Reading the interface of a minibinder against a NUDIX domain protein

The target, a NUDIX domain-containing protein from Streptomycetaceae: MLHHLPTLLTTPPRRRHNHHALILNRDGALLLIGTAHTTGLVLPGGPAEANELPHHAARRHTDTQTGLVLPLRKILATDHTPTRLLPEALCFVHWGGRLSPAQESTVARHRPPHTVTAVHWLHRAQLADTMHPDHHRRTTHALDALTRGAHLPLLLHGTPAE

The starting design, a helical minibinder of 85 residues: MNVEDITPDERARLRAGLHRLTAVINDPGEFDFVVDELADDPFMKRVIDILAPYKQESLDALRAVAAGDFEEFLRRFQAISDANR

The site is made mostly of target loops. One runs from P82 to E88 and presents the charged R84 beside the hydrophobic L85, L86 and P87. The binder meets it with D32 and D36 at the arginine, and with F31, V35, I48, K55 and L59 on the hydrophobic stretch. To one side, the binder's fourth helix passes the target's R14. To the other, binder residues 23 to 30 reach the target's H37 to T39, H132 and H135, along with the strand residues R16 and N18.

None of these binders has been made or tested, so every structure and binding effect here is a prediction. Each candidate adds mutations to the current lead, the best design so far, and is compared with it.

1. We begin with N to M at position 26 and D to Y at position 32. The pair is computed to be strongly unfavorable. In the starting design, N26 rests on the target's P47 and hydrogen-bonds through its backbone to the target's N18, while D32 lies against the target's T83 and R84 and bonds to the R84 backbone. The candidate has no reliable pose, so we have no new contacts to read. Larger, less polar side chains may fit these spots poorly, but we cannot say which mutation is responsible.

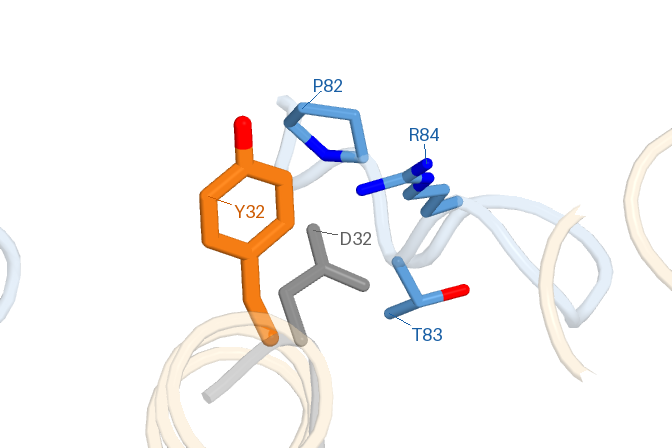
D to Y at position 32 near the target's P82, T83 and R84, with the old side chain gray, the new one orange and target residues blue. Only one of the repeated predictions is pictured each time, with dashes for its possible hydrogen bonds; the description keeps to bonds found in a majority of the models.

2. Next come A to P at position 52 and K to M at position 55, which together are expected to hurt badly. A52 only grazes the target's R84 and L85. K55 lies along the target's L85, L86 and P87 and hydrogen-bonds to the backbone of T83. Methionine cannot replace that bond, and proline may distort the binder's third helix. Both explanations are guesses, since the complex again cannot be placed with confidence.

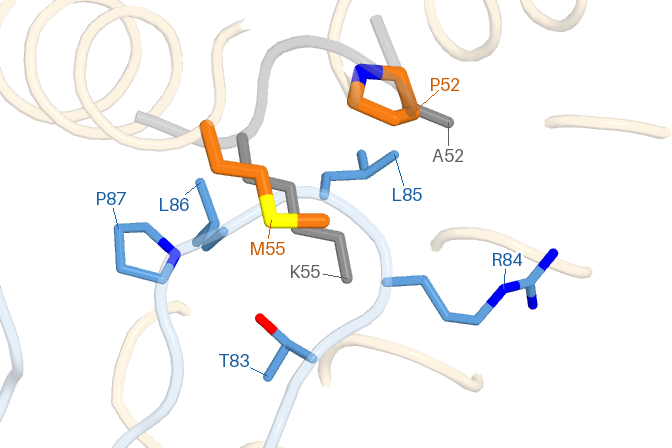
K to M at position 55 and A to P at position 52, with the target's T83 to P87.

3. K to M at position 55 returns, now with E to A at position 30. The result is computed to be unfavorable. M55 keeps the hydrophobic contacts of lysine but loses the bond to the target's T83. E30 lies against the target's T38, T39 and H132 and hydrogen-bonds to T39, including its backbone, whereas alanine hardly reaches H132. The binder's A23 also leaves the target's H37, and its N26 loses the bond to N18. The thinner interface plausibly explains the cost, and the starting design remains the current lead.

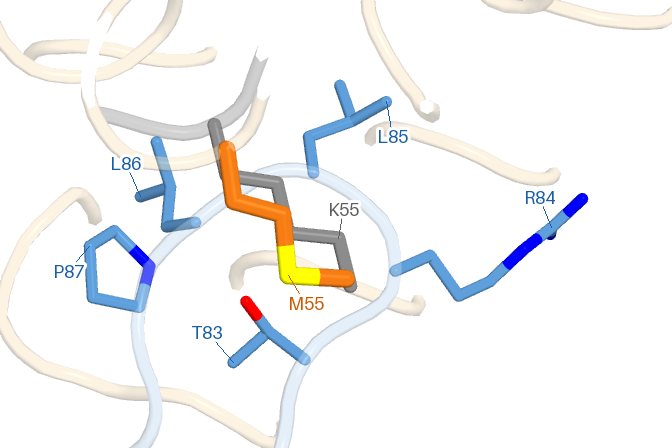
K to M at position 55 beside the target's T83 to P87.

4. With E to L at position 30 and K to P at position 55, we see essentially no predicted change. L30 retains contact with the target's H132, and P55 with its L86 and P87, but the hydrogen bonds at both positions disappear. The binder's V24, Q56 and L59 shed some packing too. The contacts do not explain the even outcome, which warns us against calling E30 or K55 indispensable. Neither mutation is kept.

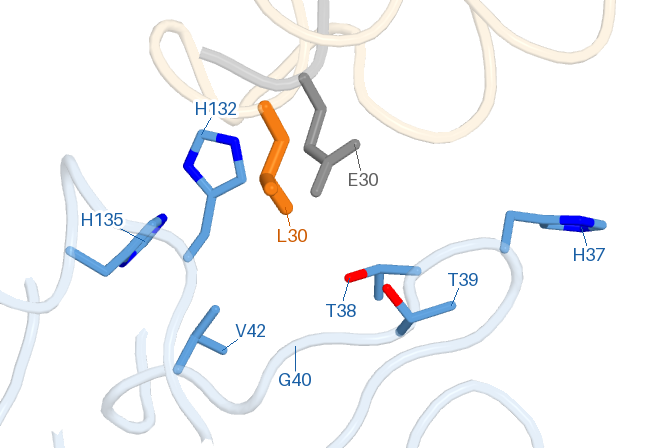
E to L at position 30 among the target's H37 to G40, H132 and H135.

5. Now a single mutation, Q to N at position 56, and it is expected to help. Glutamine simply lies against the target's R14 and P87. Asparagine, shorter by a methylene, gives up P87 and hydrogen-bonds to the target's backbone at P12 and R14. It also bonds to the R14 side chain, and the binder's own backbone engages R14 as well. The shorter reach seems to put the amide where this loop offers partners. This candidate becomes the current lead.

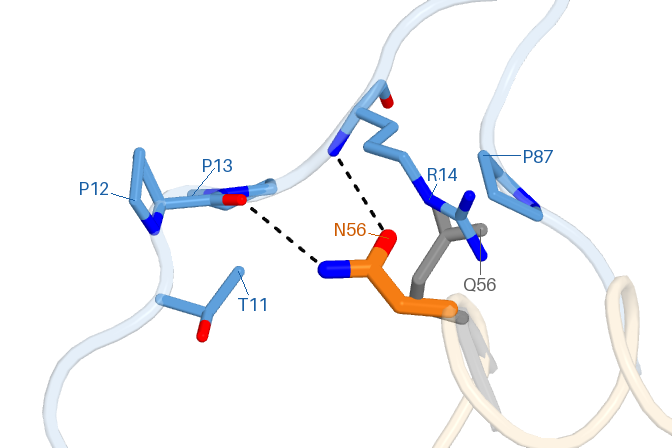
Q to N at position 56, with the target's T11 to R14 and P87.

6. L to F at position 62 is computed to be roughly neutral. Leucine touches the target's L86, and the larger ring reaches L85 too. The binder's L51 also comes against L85, but its N56 loses the bond to the R14 side chain. Gain and loss may cancel, and we stay with leucine.

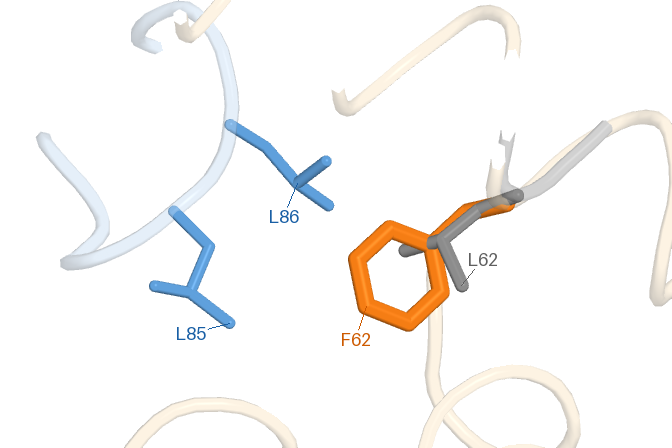
L to F at position 62 next to the target's L85 and L86.

7. Here we take N to D at position 56. The expected effect is negligible. Aspartate forms a salt bridge with the target's R14, keeps the backbone-mediated bonds to that residue and touches P13, but it loses the bond to the P12 backbone. That makes chemical sense, because a carboxylate has no hydrogen to donate to a carbonyl. Charge pairing appears to make up the difference and no more, so N56 stays.

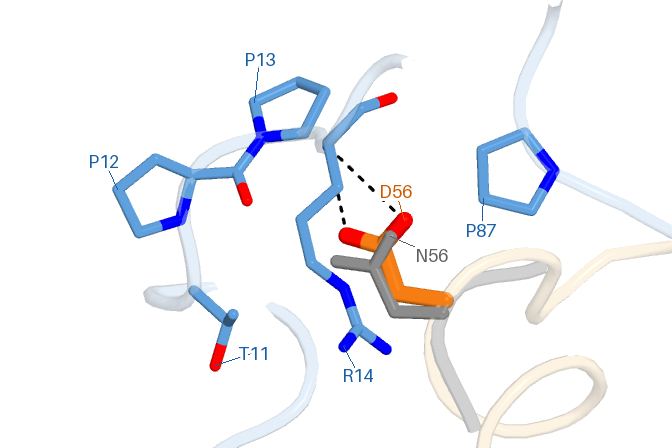
N to D at position 56, with the target's T11 to R14 and P87.

8. This candidate combines A to R at position 23 with N to K at position 26, and it is expected to hurt. R23 exchanges alanine's packing on the target's H37 for a hydrogen bond from the binder backbone. K26 still rests on the target's P47 but no longer bonds to N18, and the binder's L59 slips off the target's R16. Added positive charge may be unwelcome near R16, although the mutations are not tested apart. We leave both behind.

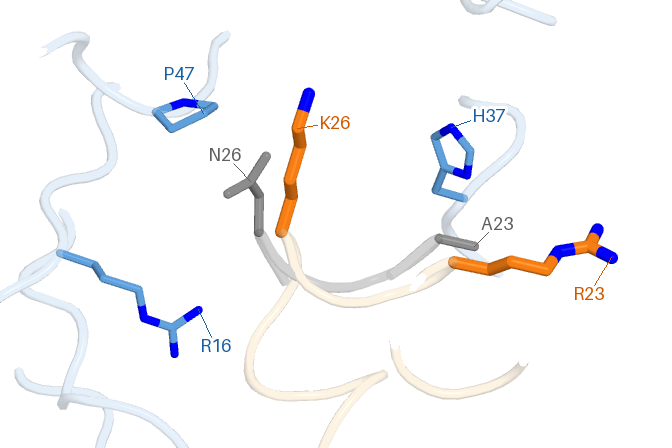
N to K at position 26 and A to R at position 23, with the target's R16, H37 and P47.

9. N to Y at position 56 and A to Y at position 83 are together computed to be highly unfavorable. Y56 lies on the target's P13, R14 and P87, with all of asparagine's hydrogen bonds gone. The binder's A83 only brushes the target's L8, and tyrosine there finds no lasting contact. Position 56 is the likelier culprit, though an effect of Y83 on the binder's own fold is possible. The current lead stands.

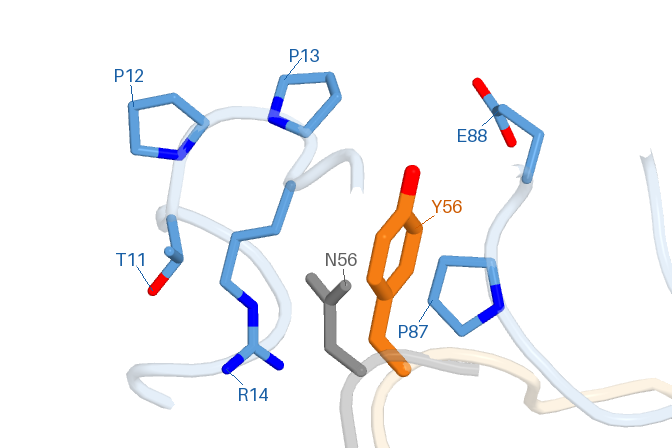
N to Y at position 56, with the target's T11 to R14, P87 and E88.

10. We pair E to F at position 30 with N to Q at position 56, and the computed effect is again strongly unfavorable. F30 touches the target's T38 and H132 but cannot replace the bonds to T39. Q56 bonds to the target's R14 yet misses the P12 backbone, and the binder's N26 loses its bond to N18. Restoring glutamine undoes an earlier gain, so we cannot assign the whole penalty to phenylalanine. Neither goes forward.

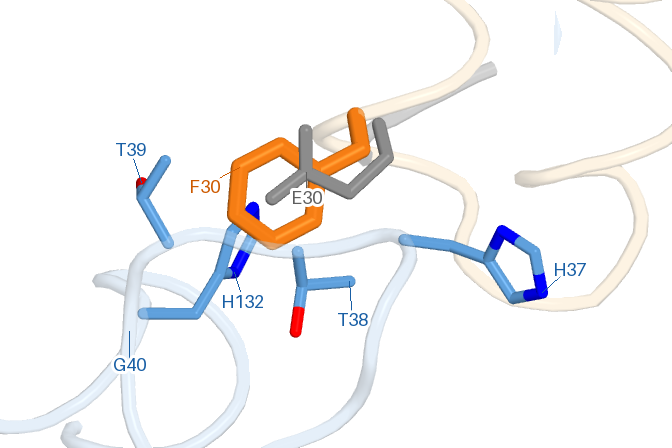
E to F at position 30 beside the target's H37 to G40 and H132.

11. N to D at position 26 arrives with L to Q at position 59, and the combination is computed to be favorable. D26 stays on the target's P47, without the backbone bond to N18. Q59 gives up leucine's contact with the target's R16, keeps L86 and P87, and adds a hydrogen bond to R14. Meanwhile the binder's N56 loses its bond to the R14 side chain, and its L51 meets the target's L85. Glutamine may suit this border between hydrophobic and charged surface, and aspartate may suit the basic surroundings. We cannot divide the credit, and both enter the current lead.

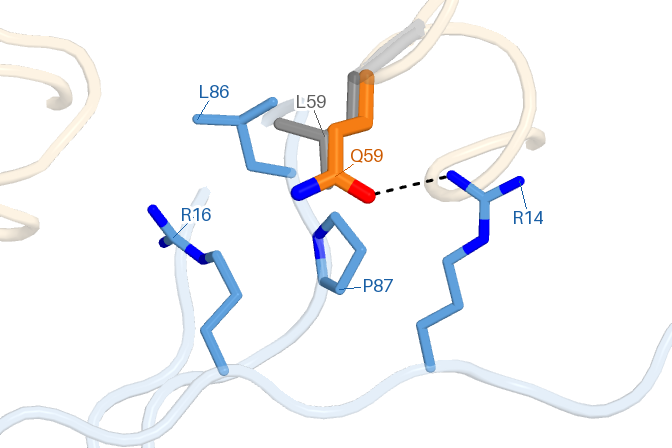
L to Q at position 59, with the target's R14, R16, L86 and P87.

12. I to L at position 80 is expected neither to help nor to hurt. Isoleucine makes only a glancing contact with the target's L8, and leucine makes no consistent contact at all. The position looks peripheral, and we keep isoleucine.

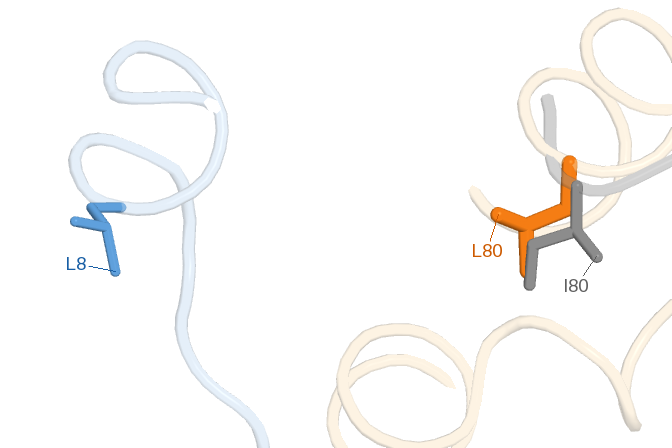
I to L at position 80 near the target's L8.

13. We try E to A at position 30 again, with K to V at position 55. These are expected to hurt. Alanine once more abandons the target's T38 and T39. In the current lead, K55 also forms a salt bridge with the target's E88, and valine loses both that and the T83 bond while preserving the hydrophobic packing. New contact between the binder's D27 and the target's H135 apparently does not compensate, and the candidate is dropped. Both candidates with A30 fare worse, but each also changes position 55.

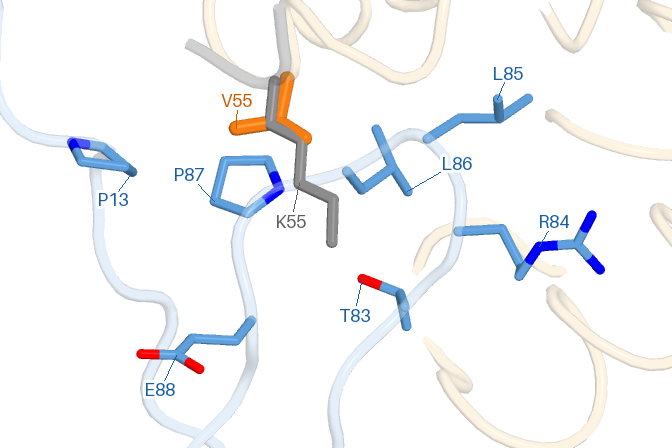
K to V at position 55, with the target's P13 and T83 to E88.

14. N to L at position 56, on its own, is computed to be very unfavorable. Leucine still lies against the target's R14, and the bond from the binder backbone survives. What vanishes is the bonding to the target's backbone at P12 and R14, along with the contact of the binder's L51 with the target's L85. Since leucine is close to asparagine in size, we can infer that polarity matters here in this pose. N56 stays.

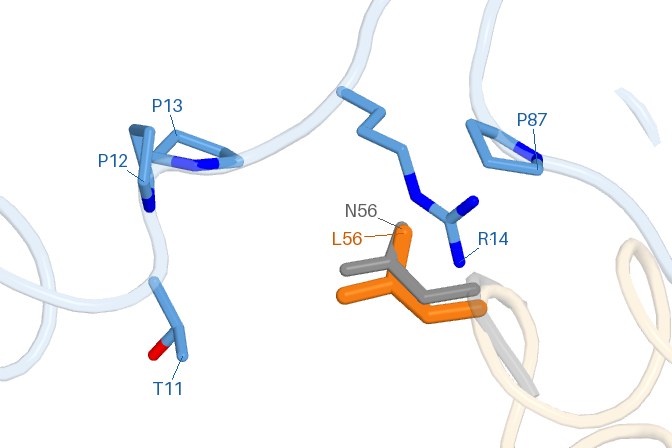
N to L at position 56, with the target's T11 to R14 and P87.

15. D to L at position 27 and D to E at position 60 are expected to hurt considerably. D27 hydrogen-bonds to the target's H135, while leucine turns to packing on the target's T38. E60 preserves the salt bridge with the target's R14 and adds packing, but the binder's N56 loses its backbone bond to that arginine. Either the missing histidine bond or a disturbance around R14 could be responsible. We keep both aspartates.

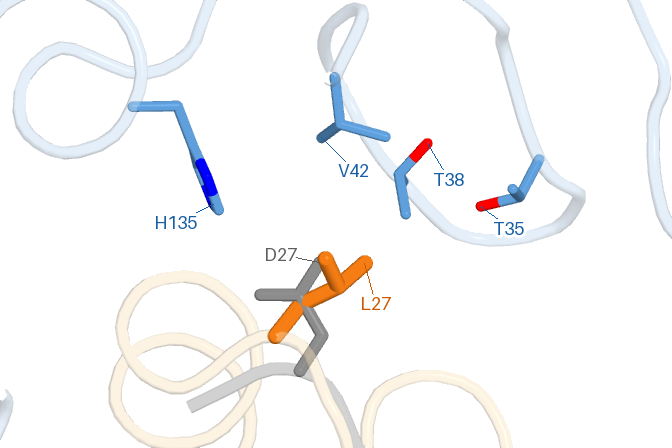
D to L at position 27 among the target's T35, T38, V42 and H135.

16. For P to F at position 28 with N to V at position 56, the computed result is about even. The binder, however, shifts its pose. P28 sits on the target's T81 and T83, whereas F28 lies on its I33, T35 and H37. V56 merely touches the target's R14. The binder's R20 and D27 now bond to the target's H37, and D27 reaches T115, while the binder's contacts from I25 to R16, D26 to P47 and D27 to H135 are lost. New contacts may offset old ones, so this says little about valine in the original pose. The current lead is unchanged.

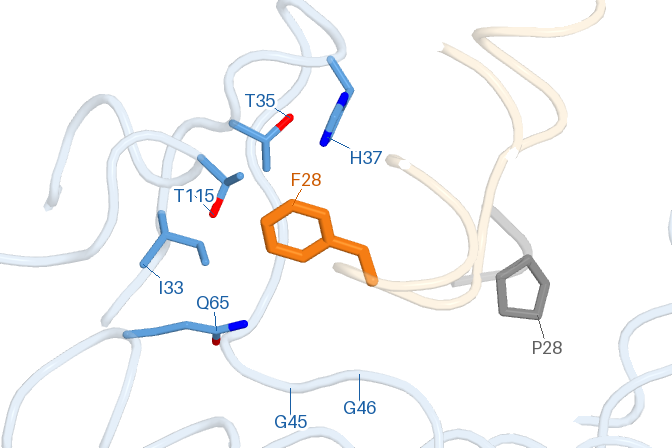
P to F at position 28, with the old binder laid onto the new pose and the target's I33, T35, H37 and T115 among the residues drawn.

17. Y to A at position 54 makes no appreciable predicted difference. Tyrosine lies against the target's L8 and L9, and alanine lets go of them. At the target's T83, the binder's F31 takes over from P28. The contact with L8 and L9 seems to contribute little, but removing it gains nothing, so tyrosine remains.

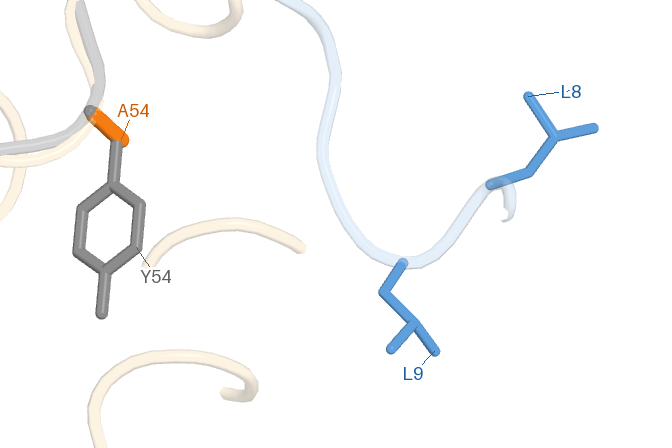
Y to A at position 54 beside the target's L8 and L9.

18. D to N at position 32 together with F to D at position 33 is expected to help. N32 keeps the packing and backbone bond at the target's R84, gives up T83, and adds a bond to the backbone of P82, plausibly because an amide can donate as well as accept. F33 has no stable partner on the target, whereas D33 hydrogen-bonds to H132. The binder's D27 and F31 gain packing on the target's H135 and T83, respectively, while its P28 leaves T83 and its L51 leaves L85. Either new bond could account for the gain, and we carry both mutations forward.

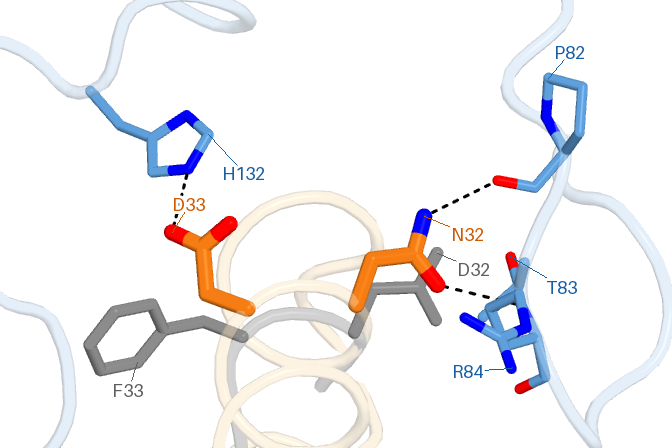
D to N at position 32 and F to D at position 33, with the target's P82, T83, R84 and H132.

That candidate is the best design overall: MNVEDITPDERARLRAGLHRLTAVIDDPGEFNDVVDELADDPFMKRVIDILAPYKNESQDALRAVAAGDFEEFLRRFQAISDANR

It differs from the start by N to D at position 26, D to N at position 32, F to D at position 33, Q to N at position 56 and L to Q at position 59. Together these are computed to be strongly favorable, and the interface is predicted with confidence. In this model the backbone of the binder's D26 again bonds to the target's N18.

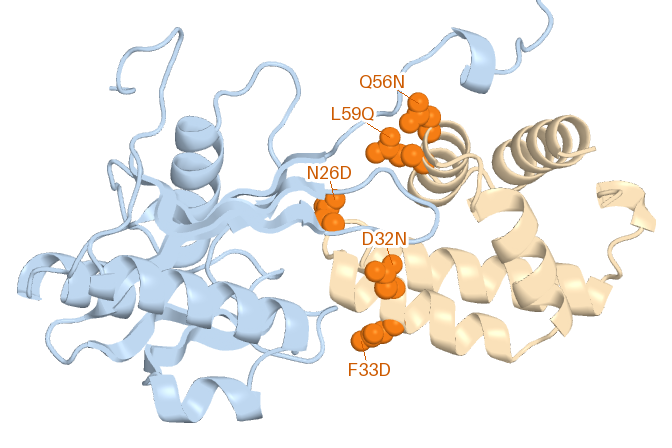
The whole final complex, with the target pale blue, the binder pale orange and the side chains that differ from the start as orange spheres.

So what does this target want? The predictions favor a hydrophobic center ringed by polar side chains of the right length. The binder's F31, V35, I48 and L62 cover the target's L85 and L86, and extra bulk at position 62 adds nothing. Around the target's R14, they favor a short polar residue at binder position 56, asparagine or aspartate, which is the best-isolated lesson here. Q59 and the acidic D60 complete that side. At the target's P82 to R84 they favor the binder's N32 and D36, and at its H132 and H135, the binder's D33 and D27. Support for D26 and Q59, as for N32 and D33, comes only in pairs. The binder's E30 and K55 are worth keeping for their polar contacts, although one double replacement is tolerated.

The predictions argue against leucine at binder position 56 and, less directly, against tyrosine at 32 or 56, leucine at 27, alanine at 30, proline at 52 and positive charge at 23 and 26. Changes facing the target's L8 and L9 offer no expected gain. Where the target's loops expose backbone or histidines, the models generally prefer a compact hydrogen-bonding side chain to added hydrophobic bulk.